Student: The target is a BspA family leucine-rich repeat surface protein from Helicobacter: MKVTKKHIPKSNEELKALLEDTSMHLGGIDISAITDLSQVFAGSTRENFEGLETWDVSHVINMYGIFANATCLNHDISNWDVSRVEDMSDMFAGCDNLTAYPRWYRAWG

The starting minibinder is: MSPRERLIARLKRFLRFTQRHLAQSKAQLASAQRRLAQSSSGKERRAARRYIVMFRQWIVNHTARIAMLKRMIAELEA

Predicted complex (target, then binder):
Amino acid sequence: MKVTKKHIPKSNEELKALLEDTSMHLGGIDISAITDLSQVFAGSTRENFEGLETWDVSHVINMYGIFANATCLNHDISNWDVSRVEDMSDMFAGCDNLTAYPRWYRAWG
Amino acid sequence: MSPRERLIARLKRFLRFTQRHLAQSKAQLASAQRRLAQSSSGKERRAARRYIVMFRQWIVNHTARIAMLKRMIAELEA
């Protein structure tokens, strides 16, 4: 089955603007042009994170606060390749509904 | 590099990140306050108020973390 990527944001700010639509399926977003995912879901009221697991993050450098205060987040992203991430500080700060951290998560960097 | 020196280096990296995050949070708070003051949309004003609360808490948290990291580094370097 083909996964169709309809949106190719070119910056952190463009991605944040796209994500203001909390009803959009995340699988339609191609993040290949983005190395900075900091705060893109910060404070988000989004309830459905389906498709997030399809994001190829192998090139991402910055995940600071990506889900900070995304209170409804409870989605499995253990498959993410975070080997190039340099800053994952506060990635899950305030994620009160998250039942488990991914095995790769380093709270202090 | 010794384990002590590696720990100091890691703490200094966290300190640098946290200092940048504090500055960013202050700018974000100011931006959210401006949106609240200038918006005519009820939805936008409610969102701005939510962000103001969030960024104020982040500023408190980052400030405390900076103080803690500076103390830890000072203790290890003594």

All structures and binding outcomes here are computed, not measured.

The first trial swaps R65->F in the binder's second helix, where arginine forms a salt bridge with target D90. What happens?

Tutor: It ranks far worse, with no reliable bound pose. Phenylalanine cannot pair with a carboxylate, which probably leaves D90 without a partner.

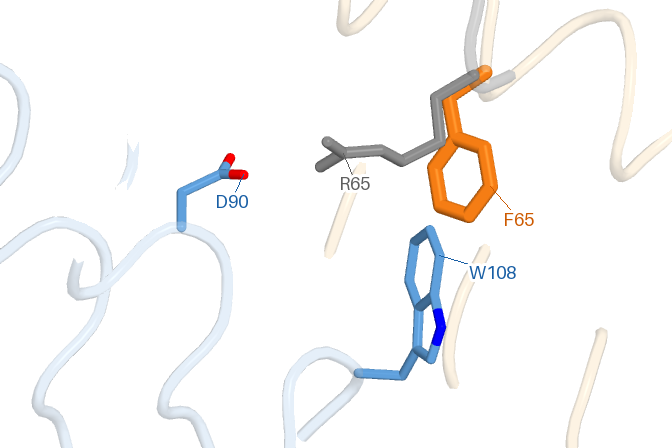
R65->F near target D90 and W108, with the old side chain gray, the new one orange and target residues blue. In every panel, a dashed line is a polar contact in that particular model; the discussion ignores those that don't recur across predictions.

Student: What about F14->L with Q28->F, in the first helix? F14 rests against target W108, and Q28 hydrogen-bonds to target Q39.

Tutor: Predicted affinity decreases sharply, and the binder's placement becomes uncertain. Losing either the ring or the hydrogen-bonding amide could be responsible.

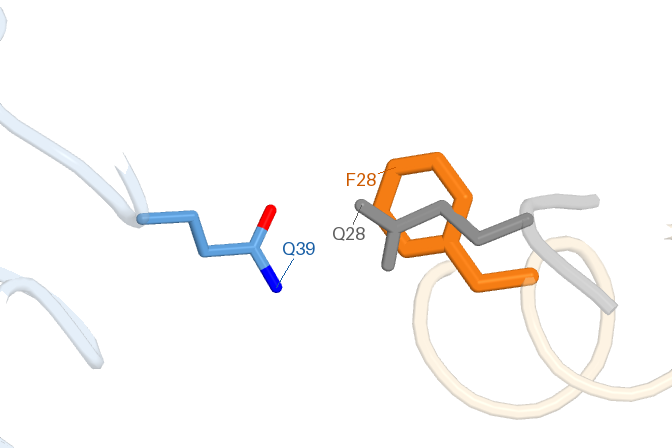
Q28->F beside target Q39.

Student: And M54->N? This second-helix methionine lies against target G43 and N69.

Tutor: It is far inferior by the score, with no dependable pose. Shorter, polar asparagine probably cannot cover that loop surface as methionine does.

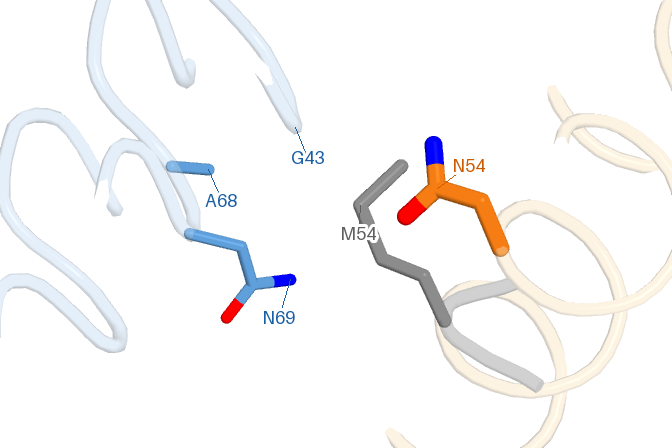
M54->N near target G43, A68 and N69.

Student: Next are W58->L and H62->L. W58 contacts target Q39, A42 and A68 and hydrogen-bonds to N69; H62 both touches and hydrogen-bonds to target Y64.

Tutor: The pair is expected to reduce affinity greatly, and no clear pose emerges. Leucine offers neither flat rings nor hydrogen bonds, though either swap might dominate.

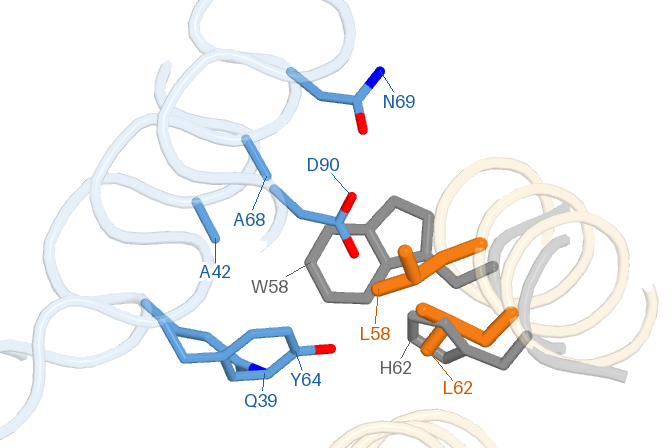
W58->L and H62->L, overlaid on the earlier design's pose, near target Q39, Y64 and N69.

Student: How about H21->I with H62->I? Both histidines touch target Y64, and H21 also hydrogen-bonds to target D87.

Tutor: This ranks far worse, without a trustworthy pose. Isoleucines would probably leave the tyrosine hydroxyl and the aspartate short of polar partners.

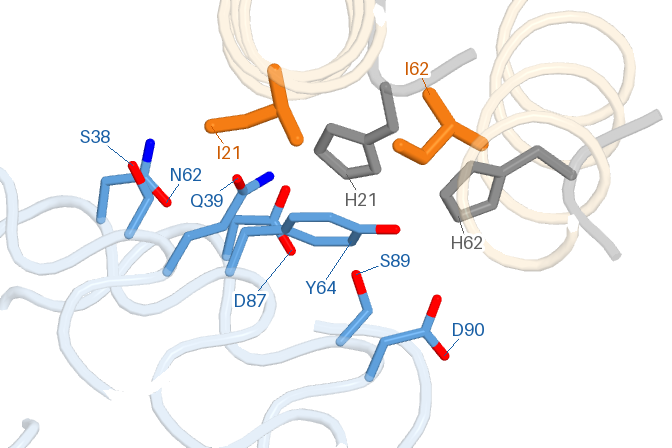
H21->I and H62->I near target Y64 and D87.

Student: What does F14->Y do to the position lying against target W108?

Tutor: Predicted affinity increases, and this becomes the baseline. Tyrosine keeps the ring against W108. Its hydroxyl shows no new hydrogen bond, so the contacts leave the gain unexplained.

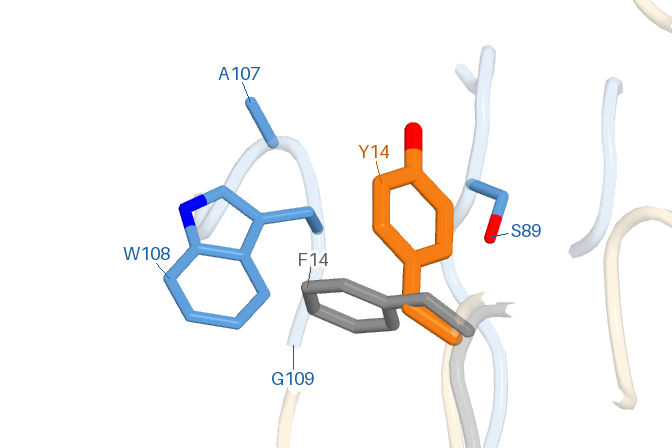
F14->Y beside target W108.

Student: Now R13->A with Y51->R? R13 hydrogen-bonds to the backbone of target E86, while Y51 only grazes target A42.

Tutor: The result is far inferior to the baseline by the score, and its pose is unresolved. Alanine cannot make that backbone bond, but the added charge at 51 may also matter.

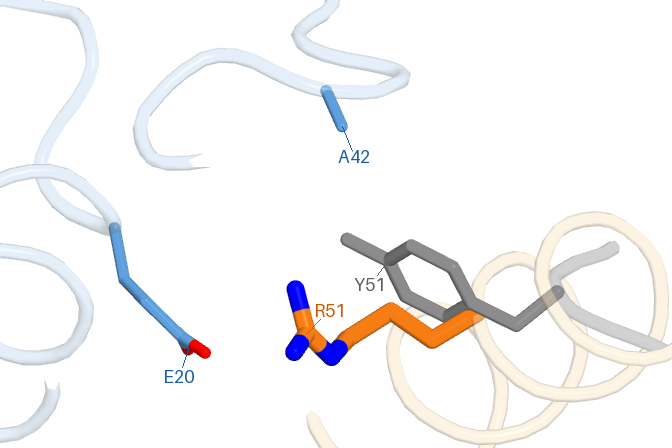
Y51->R near target E20 and A42.

Student: Suppose R13->A comes with L11->F and Q24->F. L11 has no consistent target contact, and Q24 just brushes target Q39 and Y64.

Tutor: Predicted affinity again decreases steeply, with no convincing pose. The repeated loss suggests R13 matters, although the two bulky rings could be disruptive themselves.

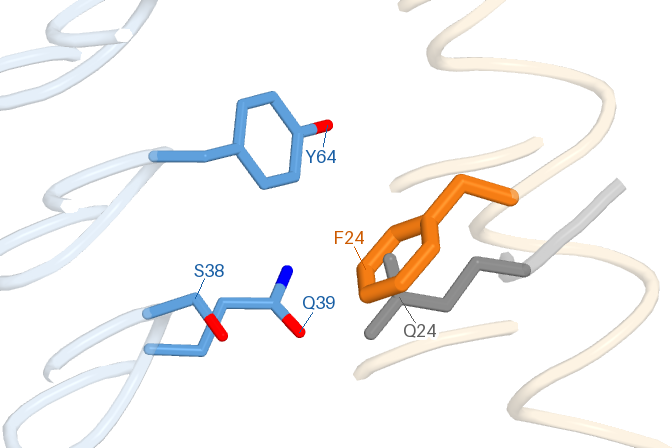
Q24->F near target S38, Q39 and Y64.

Student: What of F17->K, where the first helix leans on target D87?

Tutor: It ranks worse. Lysine still touches D87 but forms no salt bridge, and binder R13 loses its bond to the E86 backbone. A new positive charge one turn from R13 may unsettle it.

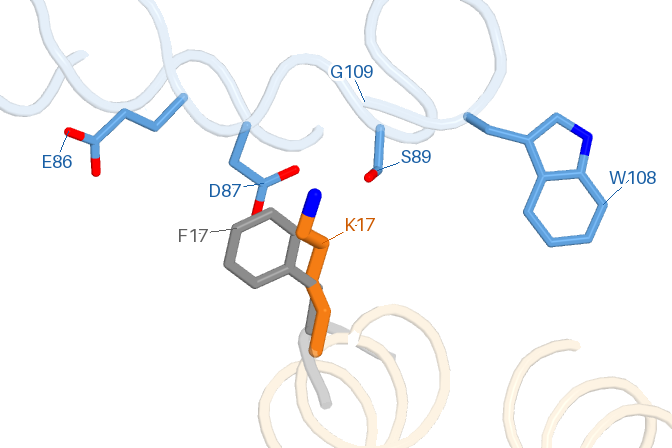
F17->K near target E86 and D87.

Student: And F17->L at that same D87 contact, with A27->S and S41->D? Neither A27 nor the loop residue S41 engages the target steadily.

Tutor: This is superior by the score, so all three join Y14 in the baseline. Leucine keeps the D87 contact, while S27 and D41 make no lasting ones. A smaller nonpolar side chain may fit well here, but the credit cannot be assigned.

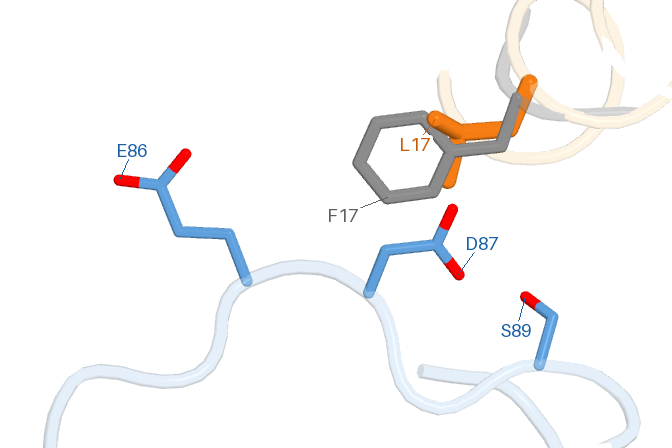
F17->L near target E86, D87 and S89.

Student: Next come L11->I and H21->Q. In this baseline L11 touches target W108, and H21 still meets target Y64 and D87.

Tutor: They are expected to reduce affinity greatly, and no firm pose is found. Glutamine can hydrogen-bond but lacks histidine's ring, and isoleucine branches close to the backbone; either might spoil the fit.

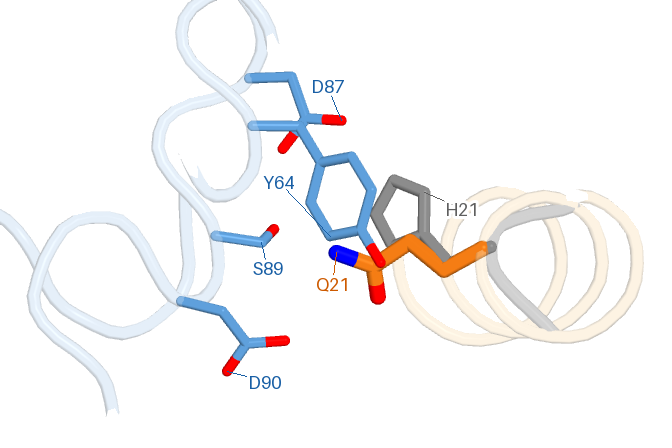
H21->Q, overlaid on the earlier design's pose, near target Y64 and D87.

Student: What about R10->W, Y14->F and F55->E? R10 skims target W108, Y14 rests on it, and F55 hardly reaches target Q39.

Tutor: The variant ranks far worse. W10 now lies against W108, F14 loses steady contact, and E55 stays marginal. Binder Q24 gains contacts with target S38 and Y64, and binder R50 pairs with target E20. However, the binder's R13, L17 and Q28 lose their links to E86, D87 and Q39. Perhaps the large tryptophan shifts the binder, trading established contacts for poorer ones.

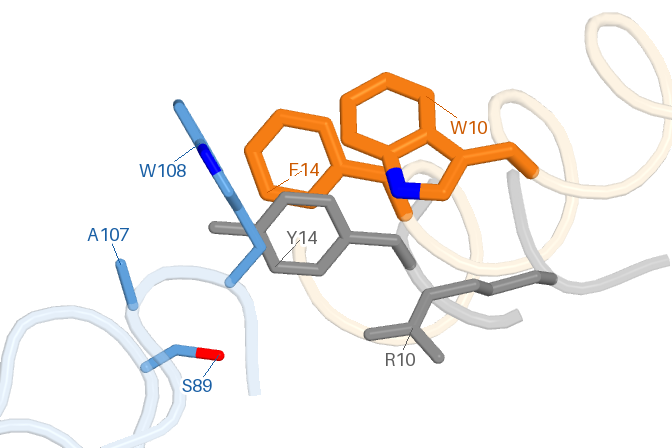
Y14->F and R10->W near target W108.

Student: And S31->A with V53->A, neither of which has a regular contact with the target?

Tutor: Predicted affinity increases, and both are carried into the baseline. The alanines make no steady contacts either. Alanine favors helices, so it may stabilize the binder's shape, but that is only an inference.

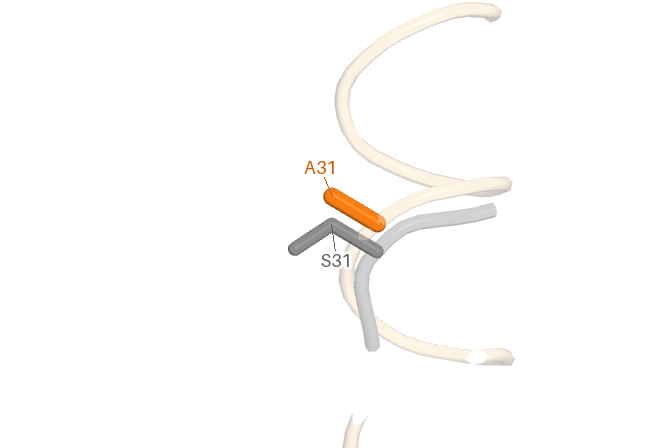
S31->A, with no target residue close enough to be drawn.

Student: How do L11->F and H21->K fare? The leucine touches target W108, and the histidine contacts target Y64 and D87.

Tutor: They are far inferior by the score. K21 keeps touching Y64, forms a salt bridge with D87 and hydrogen-bonds to target S89, while binder Y51 reaches target G43. Yet the binder's F11, L7 and R10 all lack steady contact with W108, and R13 loses the E86 backbone. The new polar contacts apparently cannot offset a loosened first helix, whichever swap loosens it.

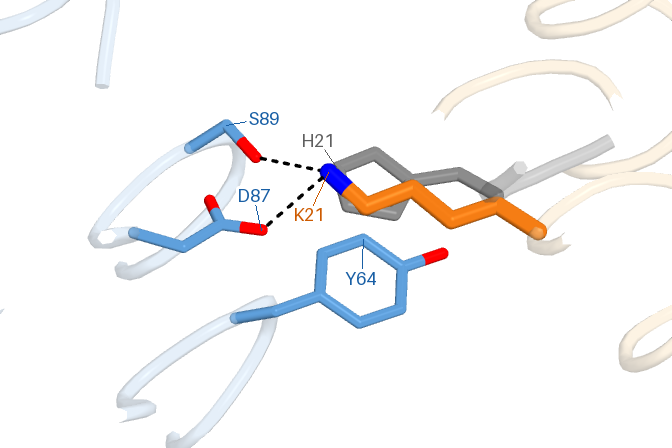
H21->K near target Y64, D87 and S89.

Student: What about Y14->F with R56->K? Y14 sits against target W108, and R56 has no stable target contact.

Tutor: It ranks about the same, and the baseline stays. F14 keeps the W108 contact, and K56 remains unengaged. The hydroxyl seems dispensable in this setting, which suggests that Y14->F alone did not cause the loss seen alongside R10->W and F55->E.

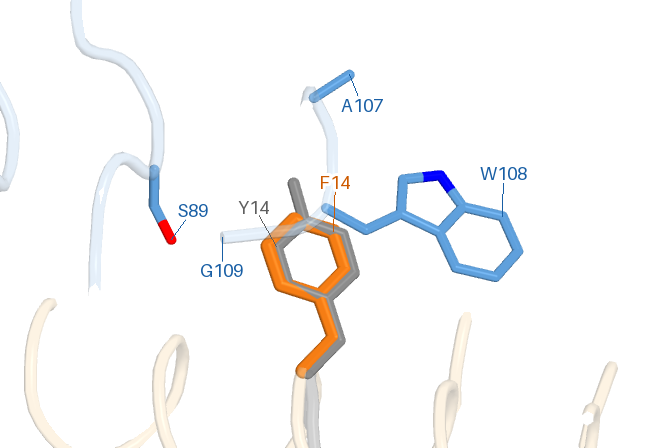
Y14->F beside target W108.

Student: Then Q28->E, F55->M and R65->S? Q28 hydrogen-bonds to target Q39, F55 grazes it, and R65 pairs with target D90.

Tutor: Predicted affinity decreases greatly, with no credible pose. Serine, like phenylalanine earlier, cannot supply the salt bridge, and charged glutamate lacks glutamine's hydrogen-bond donor. Their separate effects are unknown.

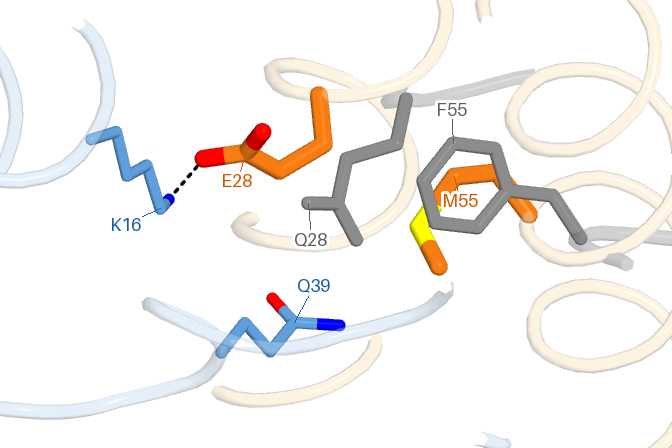
Q28->E and F55->M near target K16 and Q39.

Student: Which design is best overall, and what does this target want?

Tutor: The best carries F14->Y, F17->L, A27->S, S31->A, S41->D and V53->A. It ranks far better than the start and has a confidently predicted interface: MSPRERLIARLKRYLRLTQRHLAQSKSQLAAAQRRLAQSSDGKERRAARRYIAMFRQWIVNHTARIAMLKRMIAELEA

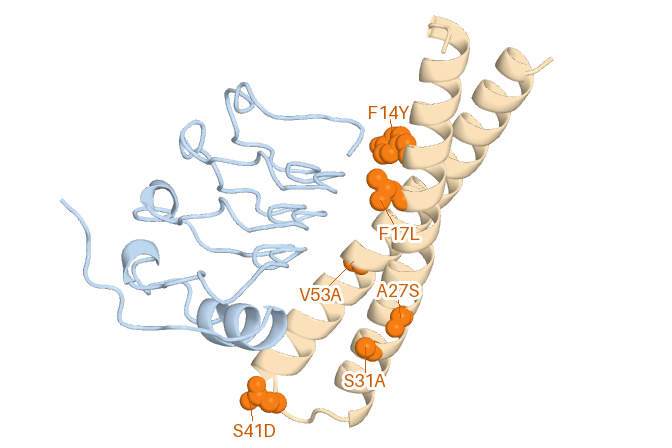
The whole final complex, with the target pale blue, the binder pale orange and side chains that differ from the start as orange spheres.

Tutor: The predictions favor a binder that covers the target's loops with close packing and well-placed polar groups. On the first helix, they favor tyrosine or phenylalanine at 14 against target W108, flanked by L7, R10 and L11, and a nonpolar residue such as leucine at 17 against D87. R13, H21 and Q28 supply hydrogen bonds to the target's E86 backbone, D87 and Q39.

On the second helix, they favor methionine at 54 over target A42, G43 and N69, tryptophan at 58 against Q39, A42, A68 and N69, histidine at 62 on Y64, and arginine at 65 opposite D90.

The clearest things to avoid are phenylalanine at 65, asparagine at 54 and lysine at 17. Replacing R13, Q28, W58 or either interface histidine, or adding bulk at 10 or 11, also looks unfavorable, though that evidence comes only from combined swaps.